# Shaping a minibinder against CheC

Our target is CheC, a phosphatase from Bacillota that acts on the chemotaxis signal CheY-P. The site spans helices, neighboring strands and loops, mixing exposed hydrophobic side chains with acidic ones.

The target's sequence is: MMEDTYTHLQIDCLREVVNIGGGNAATSLSRLLNKRIDMTVPIIEVLSYEEVYTSIMAEDKVVNSVIMNMMGDGEGIFVFIASMDATESLAKMMMQSDEEVSDEIKNSALVELVNITVSSFLNAISKMIDANLITSIPFKITDMFGAVLSSVYMETEYFDENIMIIKNEFSYNGNRIETSLYFVPRPGVLEKLFKTLGV

We start from this 76-residue binder: RRYTKAERKRHARNLLKSLRRRGLSNPEQDAAAQILIDADDPRTEAFRAAVAVLEADFGDSPLYGPLVRRFKYEAQ

Co-folded model of the target and the binder:
């Protein structure tokens, strides 16, 4: 999985940086939801094209996703993925209600949640590496995972190269919420990060 | 730089499945997507014609537009 593209020290450093960003995001998400949201230790994988389509989840699984491009001093993409049930649960938490919520409210809630989460994640990283990093407006997609991936590949132009995927999962009361935040940095961002941190 | 046949096939299949799931395909669009799925060489008149059919309906789609534009690039 981890090829000889990056040193062990570089991967450990990256994991620590991402963990700090993820912690900031979890704190912001906890304030938004008025619930304690925790984040797992990030999983960093370097995947081939085939592995991206086969090793993350079933290609035909329908998910709610929100995509945000990262721009500025570095480029990359954030893909937030939530199951239908997780989206419902998150929307109810945001509305502080057990009542069913409309699809319109679920979509708006998810987009707002992701925007705050990603912005908090990037704010921590931006301060750490003294970089100006901004995001695009969120783009929400409800479709099967394979269709979402195909759209992401067109946006990122990661055509025949291995890509690094950094995954963060969230939990509430020790139970996993079926949601994940994927960060796919472009190599230039990684180079700047490693240079800044001396690794 | 350019997709392999297997990669193009995966993207084209995912496009067609998504269109069918959403009720957005018709026989002409299905046939066009199938041409993309089956193609050995994207730089043919048949492939370009199929891309044009899909572009006419989905070129401005936030989900499908980027994929259609990529197939157009593959056809050049």
């Amino acid at each position: 999985m981890m090829e000889d593209t990056y040193t062990h020290l570089q991967i450990d450093c990256l994991r620590e940086v991402v963990n700090i960003g993820g912690g900031n995001a979890a704190t912001s998400l906890s304030r938004l939801l008025n619930k304690r949201i925790d984040m797992t230790v990030p999983i960093i994988e370097v995947l081939s094209y085939e592995e991206v389509y086969t090793s993350i989840m079933a290609e035909d699984k329908v998910v709610n996703s929100v995509i945000m491009n990262m721009m500025g001093d570095g480029e990359g993409i954030f893909v937030f993925i939530a199951s239908m049930d997780a989206t419902e649960s998150l929307a109810k938490m945001m509305m502080q209600s057990d009542e069913e919520v409309s699809d319109e409210i679920k979509n708006s809630a998810l987009v707002e949640l992701v925007n705050i989460t990603v912005s908090s994640f990037l704010n921590a990283i931006s301060k750490m590496i003294d970089a100006n990093l901004i995001t695009s407006i969120p783009f929400k997609i409800t479709d099967m995972f394979g269709a979402v991936l195909s759209s992401v590949y067109m946006e990122t132009e990661y055509f025949d190269e291995n890509i690094m995927i950094i995954k963060n999962e969230f939990s509430y009361n020790g139970n996993r919420i079926e949601t994940s935040l994927y960060f796919v940095p472009r190599p230039g961002v990684l180079e700047k990060l490693f240079k800044t941190l001396g690794v | 730089r350019r997709y392999t046949k297997a990669e193009r096939k995966r993207h084209a299949r995912n496009l067609l499945k998504s269109l069918r799931r959403r009720g957005l395909s018709n026989p002409e669009q299905d046939a066009a997507a199938q041409i993309l799925i089956d193609a050995d060489d994207p730089r043919t008149e048949a492939f370009r014609a199929a891309v044009a059919v899909l572009e006419a309906d989905f070129g401005d789609s936030p989900l499908y537009g980027p994929l259609v534009r990529r197939f157009k690039y593959e056809a050049q």

Nothing here is measured in a lab: the structures are predictions, and each mutation is judged by how its computed interface scores.

## Design 1: L67F

We begin with L67F, which scores far above the starting design. In the binder's fourth helix, leucine rests against target M154. Phenylalanine keeps that contact and also reaches target S150 and S151, so its broad ring probably covers this helical surface better. We carry it forward.

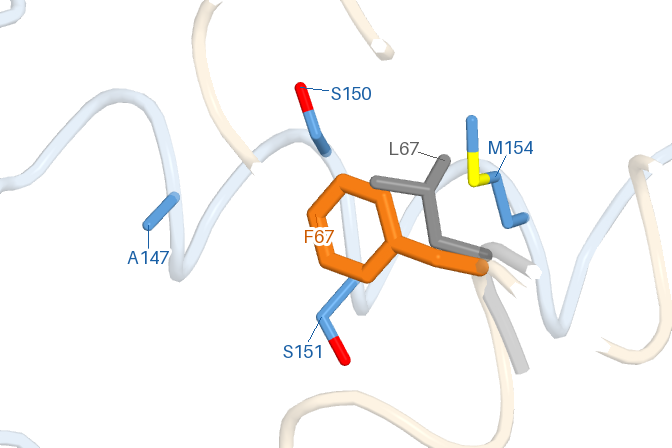
L67F near target S150, S151 and M154, with the old side chain gray, the new one orange and target residues blue. These views use one predicted model apiece and draw its polar contacts as dashes; the text follows the consensus of the predictions, so the two can differ.

## Design 2: S18R

S18R comes out far behind in the prediction. Serine, in the binder's first helix, hydrogen-bonds to target D143; with arginine, the binder cannot be placed reliably. A positive charge near aspartate sounds attractive, but there may be no room for so long a side chain. Serine stays.

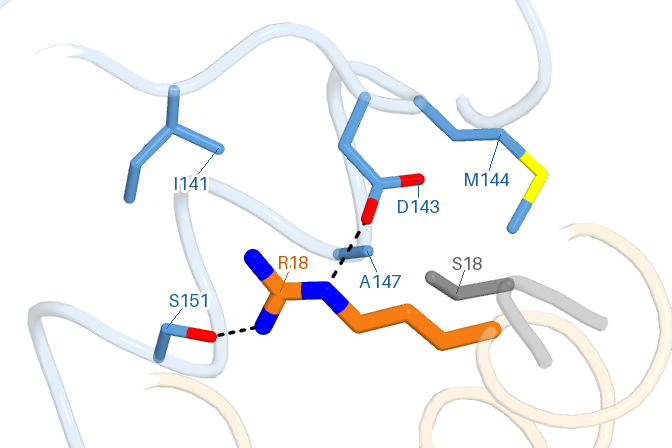
S18R with target D143, M144 and A147.

## Design 3: H11I/L63I

The pair H11I/L63I scores below the best design so far. In the first helix, histidine hydrogen-bonds to target Y49, Y53 and S150, which isoleucine only grazes. At binder loop position 63, isoleucine retains target I141 and adds V148. The lost hydrogen bonds look the likelier cause, though we cannot separate the mutations. We keep neither.

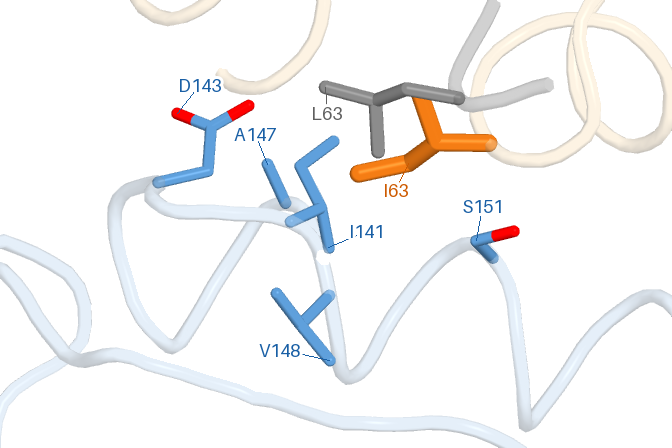
L63I with target I141, V148 and S151.

## Design 4: E7L/N14D

Together, E7L/N14D are predicted to be very harmful, and no dependable arrangement emerges. Beforehand, in the first helix, E7 touches target Y49, while N14 hydrogen-bonds to target E59, S150 and the G146 backbone. Aspartate lacks asparagine's donor group and could repel E59, although leucine may contribute too. Both are dropped.

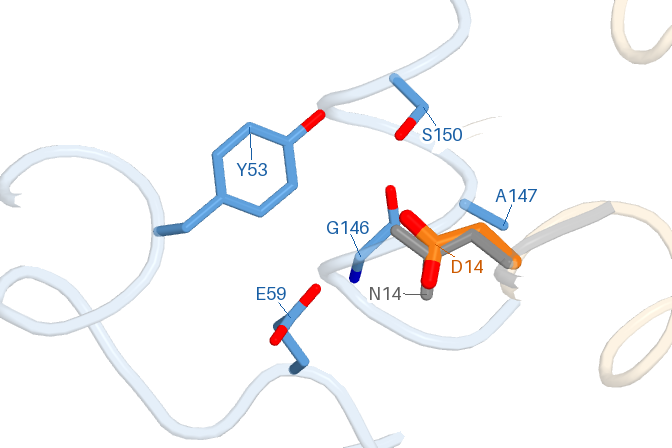
N14D laid onto the earlier design's pose, near target E59, G146 and S150.

## Design 5: E7Q

E7Q comes out ahead in the prediction. Both side chains lean on target Y49, so that contact explains little. Elsewhere, binder R1 gains salt bridges to target D160 and E161, and binder Y3 bonds to the target's Y158 backbone. Perhaps removing a negative charge suits this acidic neighborhood. Q7 joins F67.

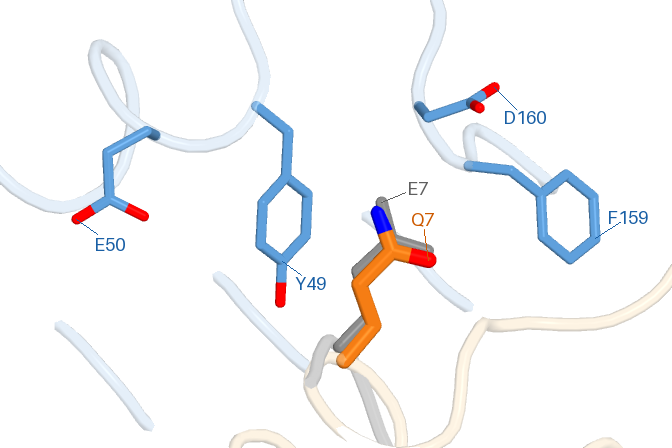
E7Q among target Y49, E50, F159 and D160.

## Design 6: R21E

With R21E, the design falls far below the best so far. This first-helix arginine touches target V62, hydrogen-bonds to the T142 backbone and forms a salt bridge with D143. Glutamate holds no lasting contact, plausibly because it is shorter and D143 repels it. We retain arginine.

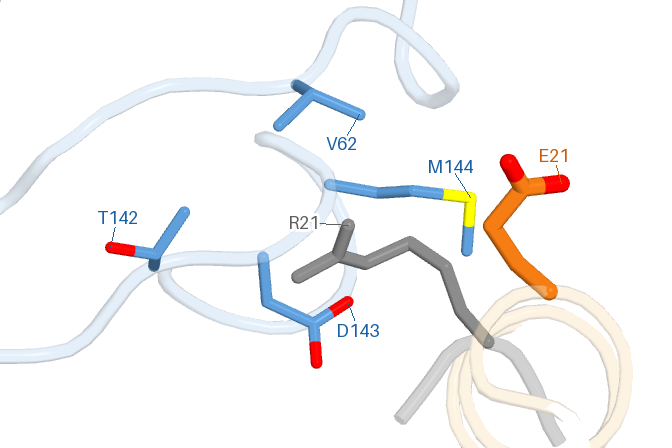
R21E with target V62, T142 and D143.

## Design 7: P66I/E74M

P66I/E74M lands far behind in the prediction. In the fourth helix, isoleucine keeps proline's contacts with target M154 and E155 and adds F139 and S151. Binder position 74 merely brushes the target either way. Farther off, some contacts appear, but binder R1 loses its hold on target F159, D160 and E161. The local contacts do not explain so large a drop, and we discard the pair.

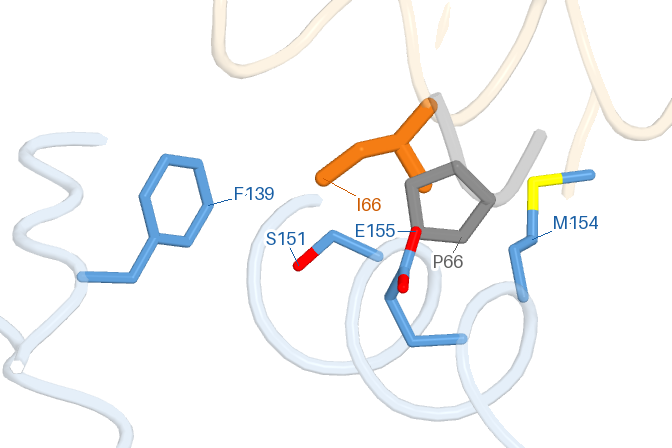
P66I with target F139, S151, M154 and E155.

## Design 8: R21Q/F67L

The prediction finds R21Q/F67L strongly harmful. Glutamine loses arginine's bonds to target T142 and D143. Leucine still meets target S150, S151 and M154, but nearby contacts disappear, including binder R69's salt bridge to target E155. Given designs 1 and 6, both mutations probably cost something. R21 and F67 remain.

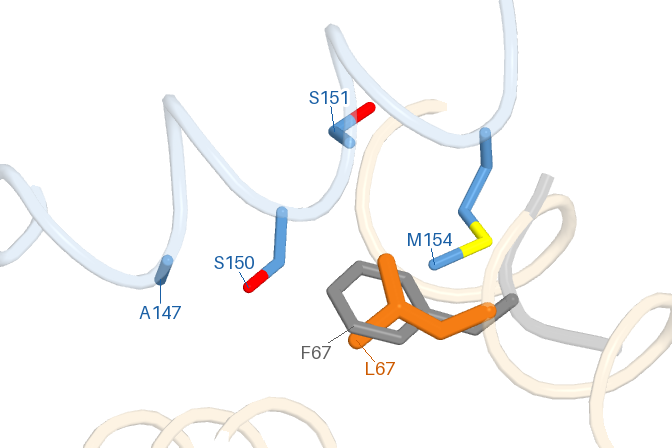
F67L beside target S150, S151 and M154.

## Design 9: S18N

S18N scores far below the best design so far. Serine's hydrogen bond to target D143 is again at stake, and again no trustworthy complex results. Since both asparagine and arginine fare badly, this position seems to need something small. We stay with serine.

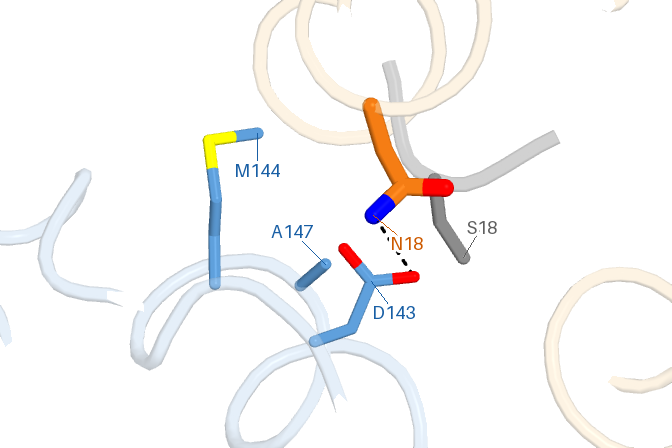
S18N near target D143, M144 and A147.

## Design 10: N14A/L63I

N14A/L63I comes out behind in the prediction. Alanine gives up asparagine's hydrogen bonds to target E59, S150 and G146. Isoleucine shifts from target I141 to F139, and its backbone no longer bonds to target S151. Either loss could matter, and neither mutation is kept.

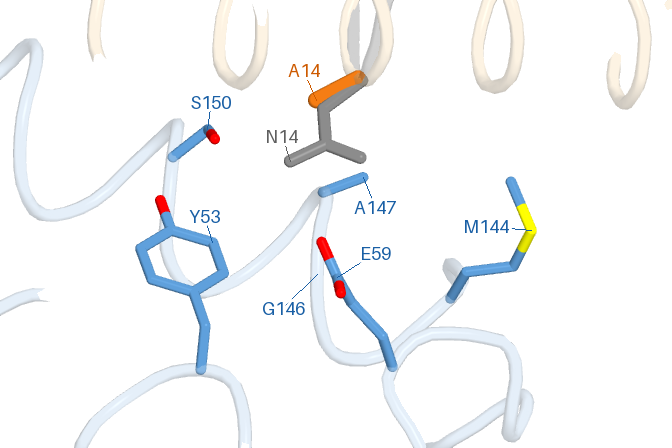
N14A with target E59, G146 and S150.

## Design 11: H11W

H11W is predicted to do considerable harm. Histidine nestles among target Y49, Y53, S150, Y153 and M154, hydrogen-bonding to Y53 and S150. Tryptophan bonds to Y49 and touches M154 but loses the other partners. Its larger ring apparently cannot reproduce that fit, so histidine stays.

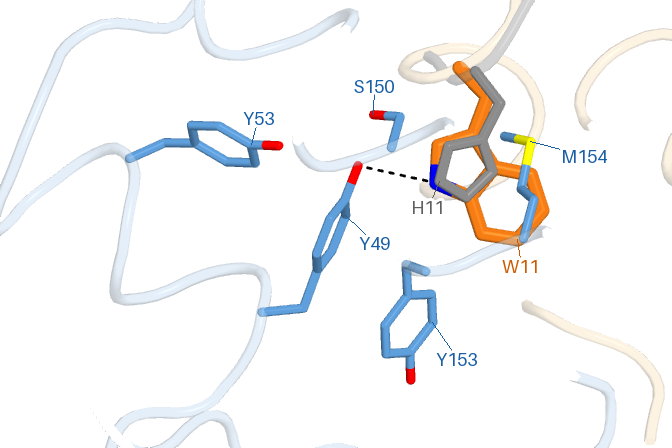
H11W among target Y49, Y53, S150 and M154.

## Design 12: L63Y/Y73R

L63Y/Y73R scores above the best design so far. Tyrosine keeps leucine's contacts with target I141 and S151 and spreads onto target I67, F139, D143 and V148. It also hydrogen-bonds to D143 and the backbones of A147 and V148, as suits a hydroxyl-bearing ring in a partly polar patch.

In the fourth helix, R73 forms a salt bridge with target E157, where Y73 has no stable partner. Either mutation could supply the gain, and we carry both forward.

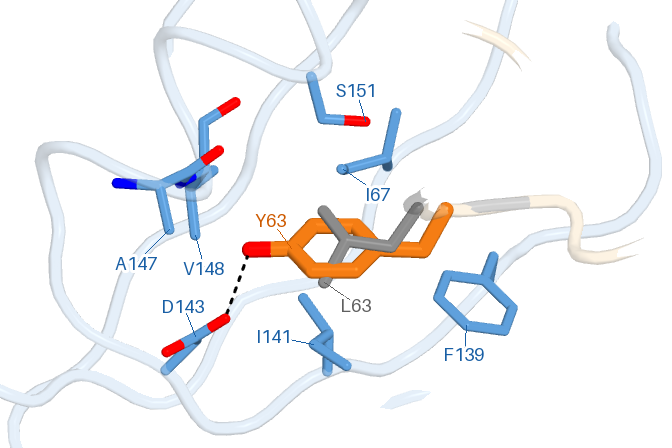
L63Y with target I67, F139, I141, D143, A147 and V148.

## Design 13: R1H/Y3L

R1H/Y3L is predicted to be harmless, scoring about level. In the binder's opening loop, histidine loses arginine's contacts with target F159 and E161. Leucine sheds tyrosine's hydrogen bonds to the target backbone but still lies against M154 and F159. Those polar contacts appear dispensable, but with no gain we leave the loop unchanged.

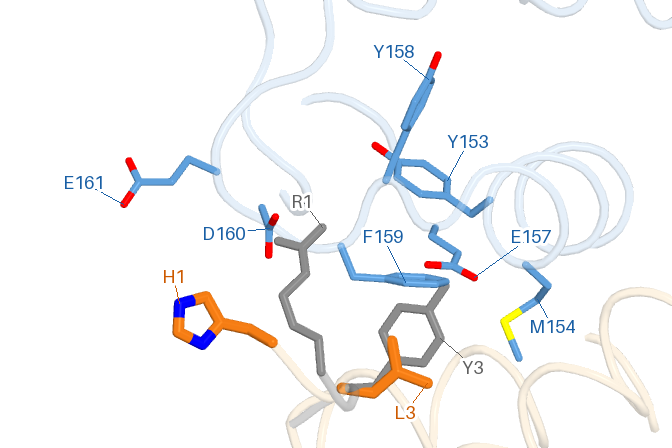
R1H and Y3L near target M154, F159 and E161.

## Design 14: R2V/N14K

The prediction puts R2V/N14K far behind. Valine removes only a glancing contact with target F159. Lysine leaves asparagine's partners for target S151, M154 and E155, and the binder sits differently. A new salt bridge to E155 seemingly cannot replace the old network, though lysine is not tested alone. We set both aside.

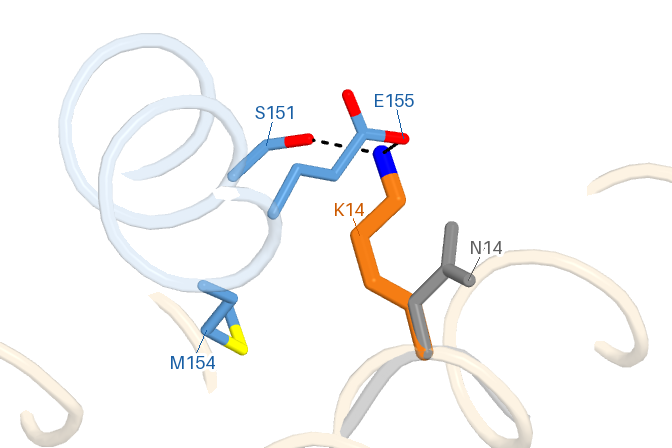
N14K near target S151, M154 and E155, with the old binder laid onto the new pose.

## Design 15: R70E

R70E scores about the same as the best design so far. From the fourth helix, arginine touches target M154 and F159; glutamate retains M154. Unlike binder R21 in design 6, this arginine has no salt bridge to lose, which may explain the tolerance. We keep R70.

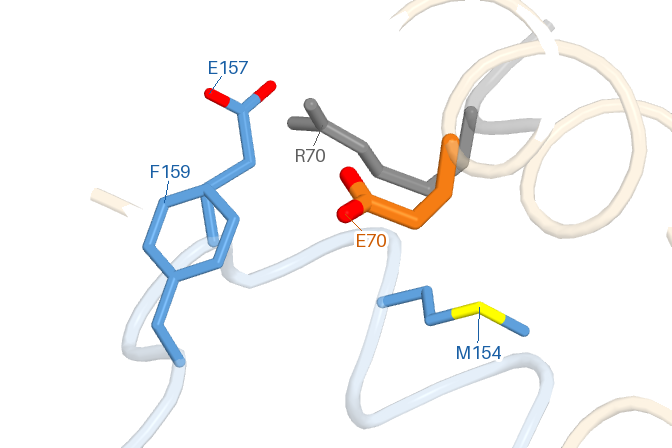
R70E with target M154, E157 and F159.

## What CheC wants from a binder

The best overall is design 12, which carries E7Q/L63Y/L67F/Y73R and scores far above the start, with a confidently predicted interface.

Its sequence is: RRYTKAQRKRHARNLLKSLRRRGLSNPEQDAAAQILIDADDPRTEAFRAAVAVLEADFGDSPYYGPFVRRFKREAQ

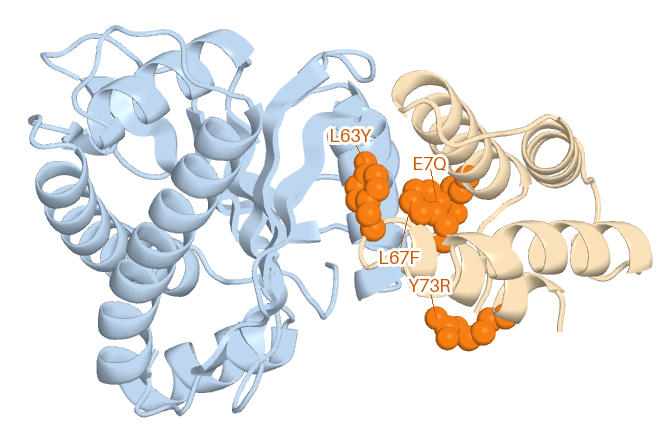
The final complex, with the target pale blue, the binder pale orange and side chains that differ from the start as orange spheres.

Along the binder's first helix, the predictions favor precisely sized polar side chains: H11 against target Y49, Y53 and S150, a small S18 beside target D143, and a long, positive R21 reaching target V62 and T142. They prefer neutral glutamine to glutamate at position 7. Binder N14, bonded to target E59, G146 and S150, also looks important, though it is only ever changed alongside another residue.

Further along the binder, they favor an aromatic F67 over target S150, S151 and M154. As a pair, they also favor Y63 against the target's strands and helix and R73 opposite target E157. Binder positions 1, 3 and 70 tolerate the replacements tried.

The predictions argue against extra bulk at binder positions 11 and 18, a negative charge at 21, and giving up the hydrogen bonds at 11 and 14. New contacts elsewhere are no assurance of a better design when that polar core is disturbed.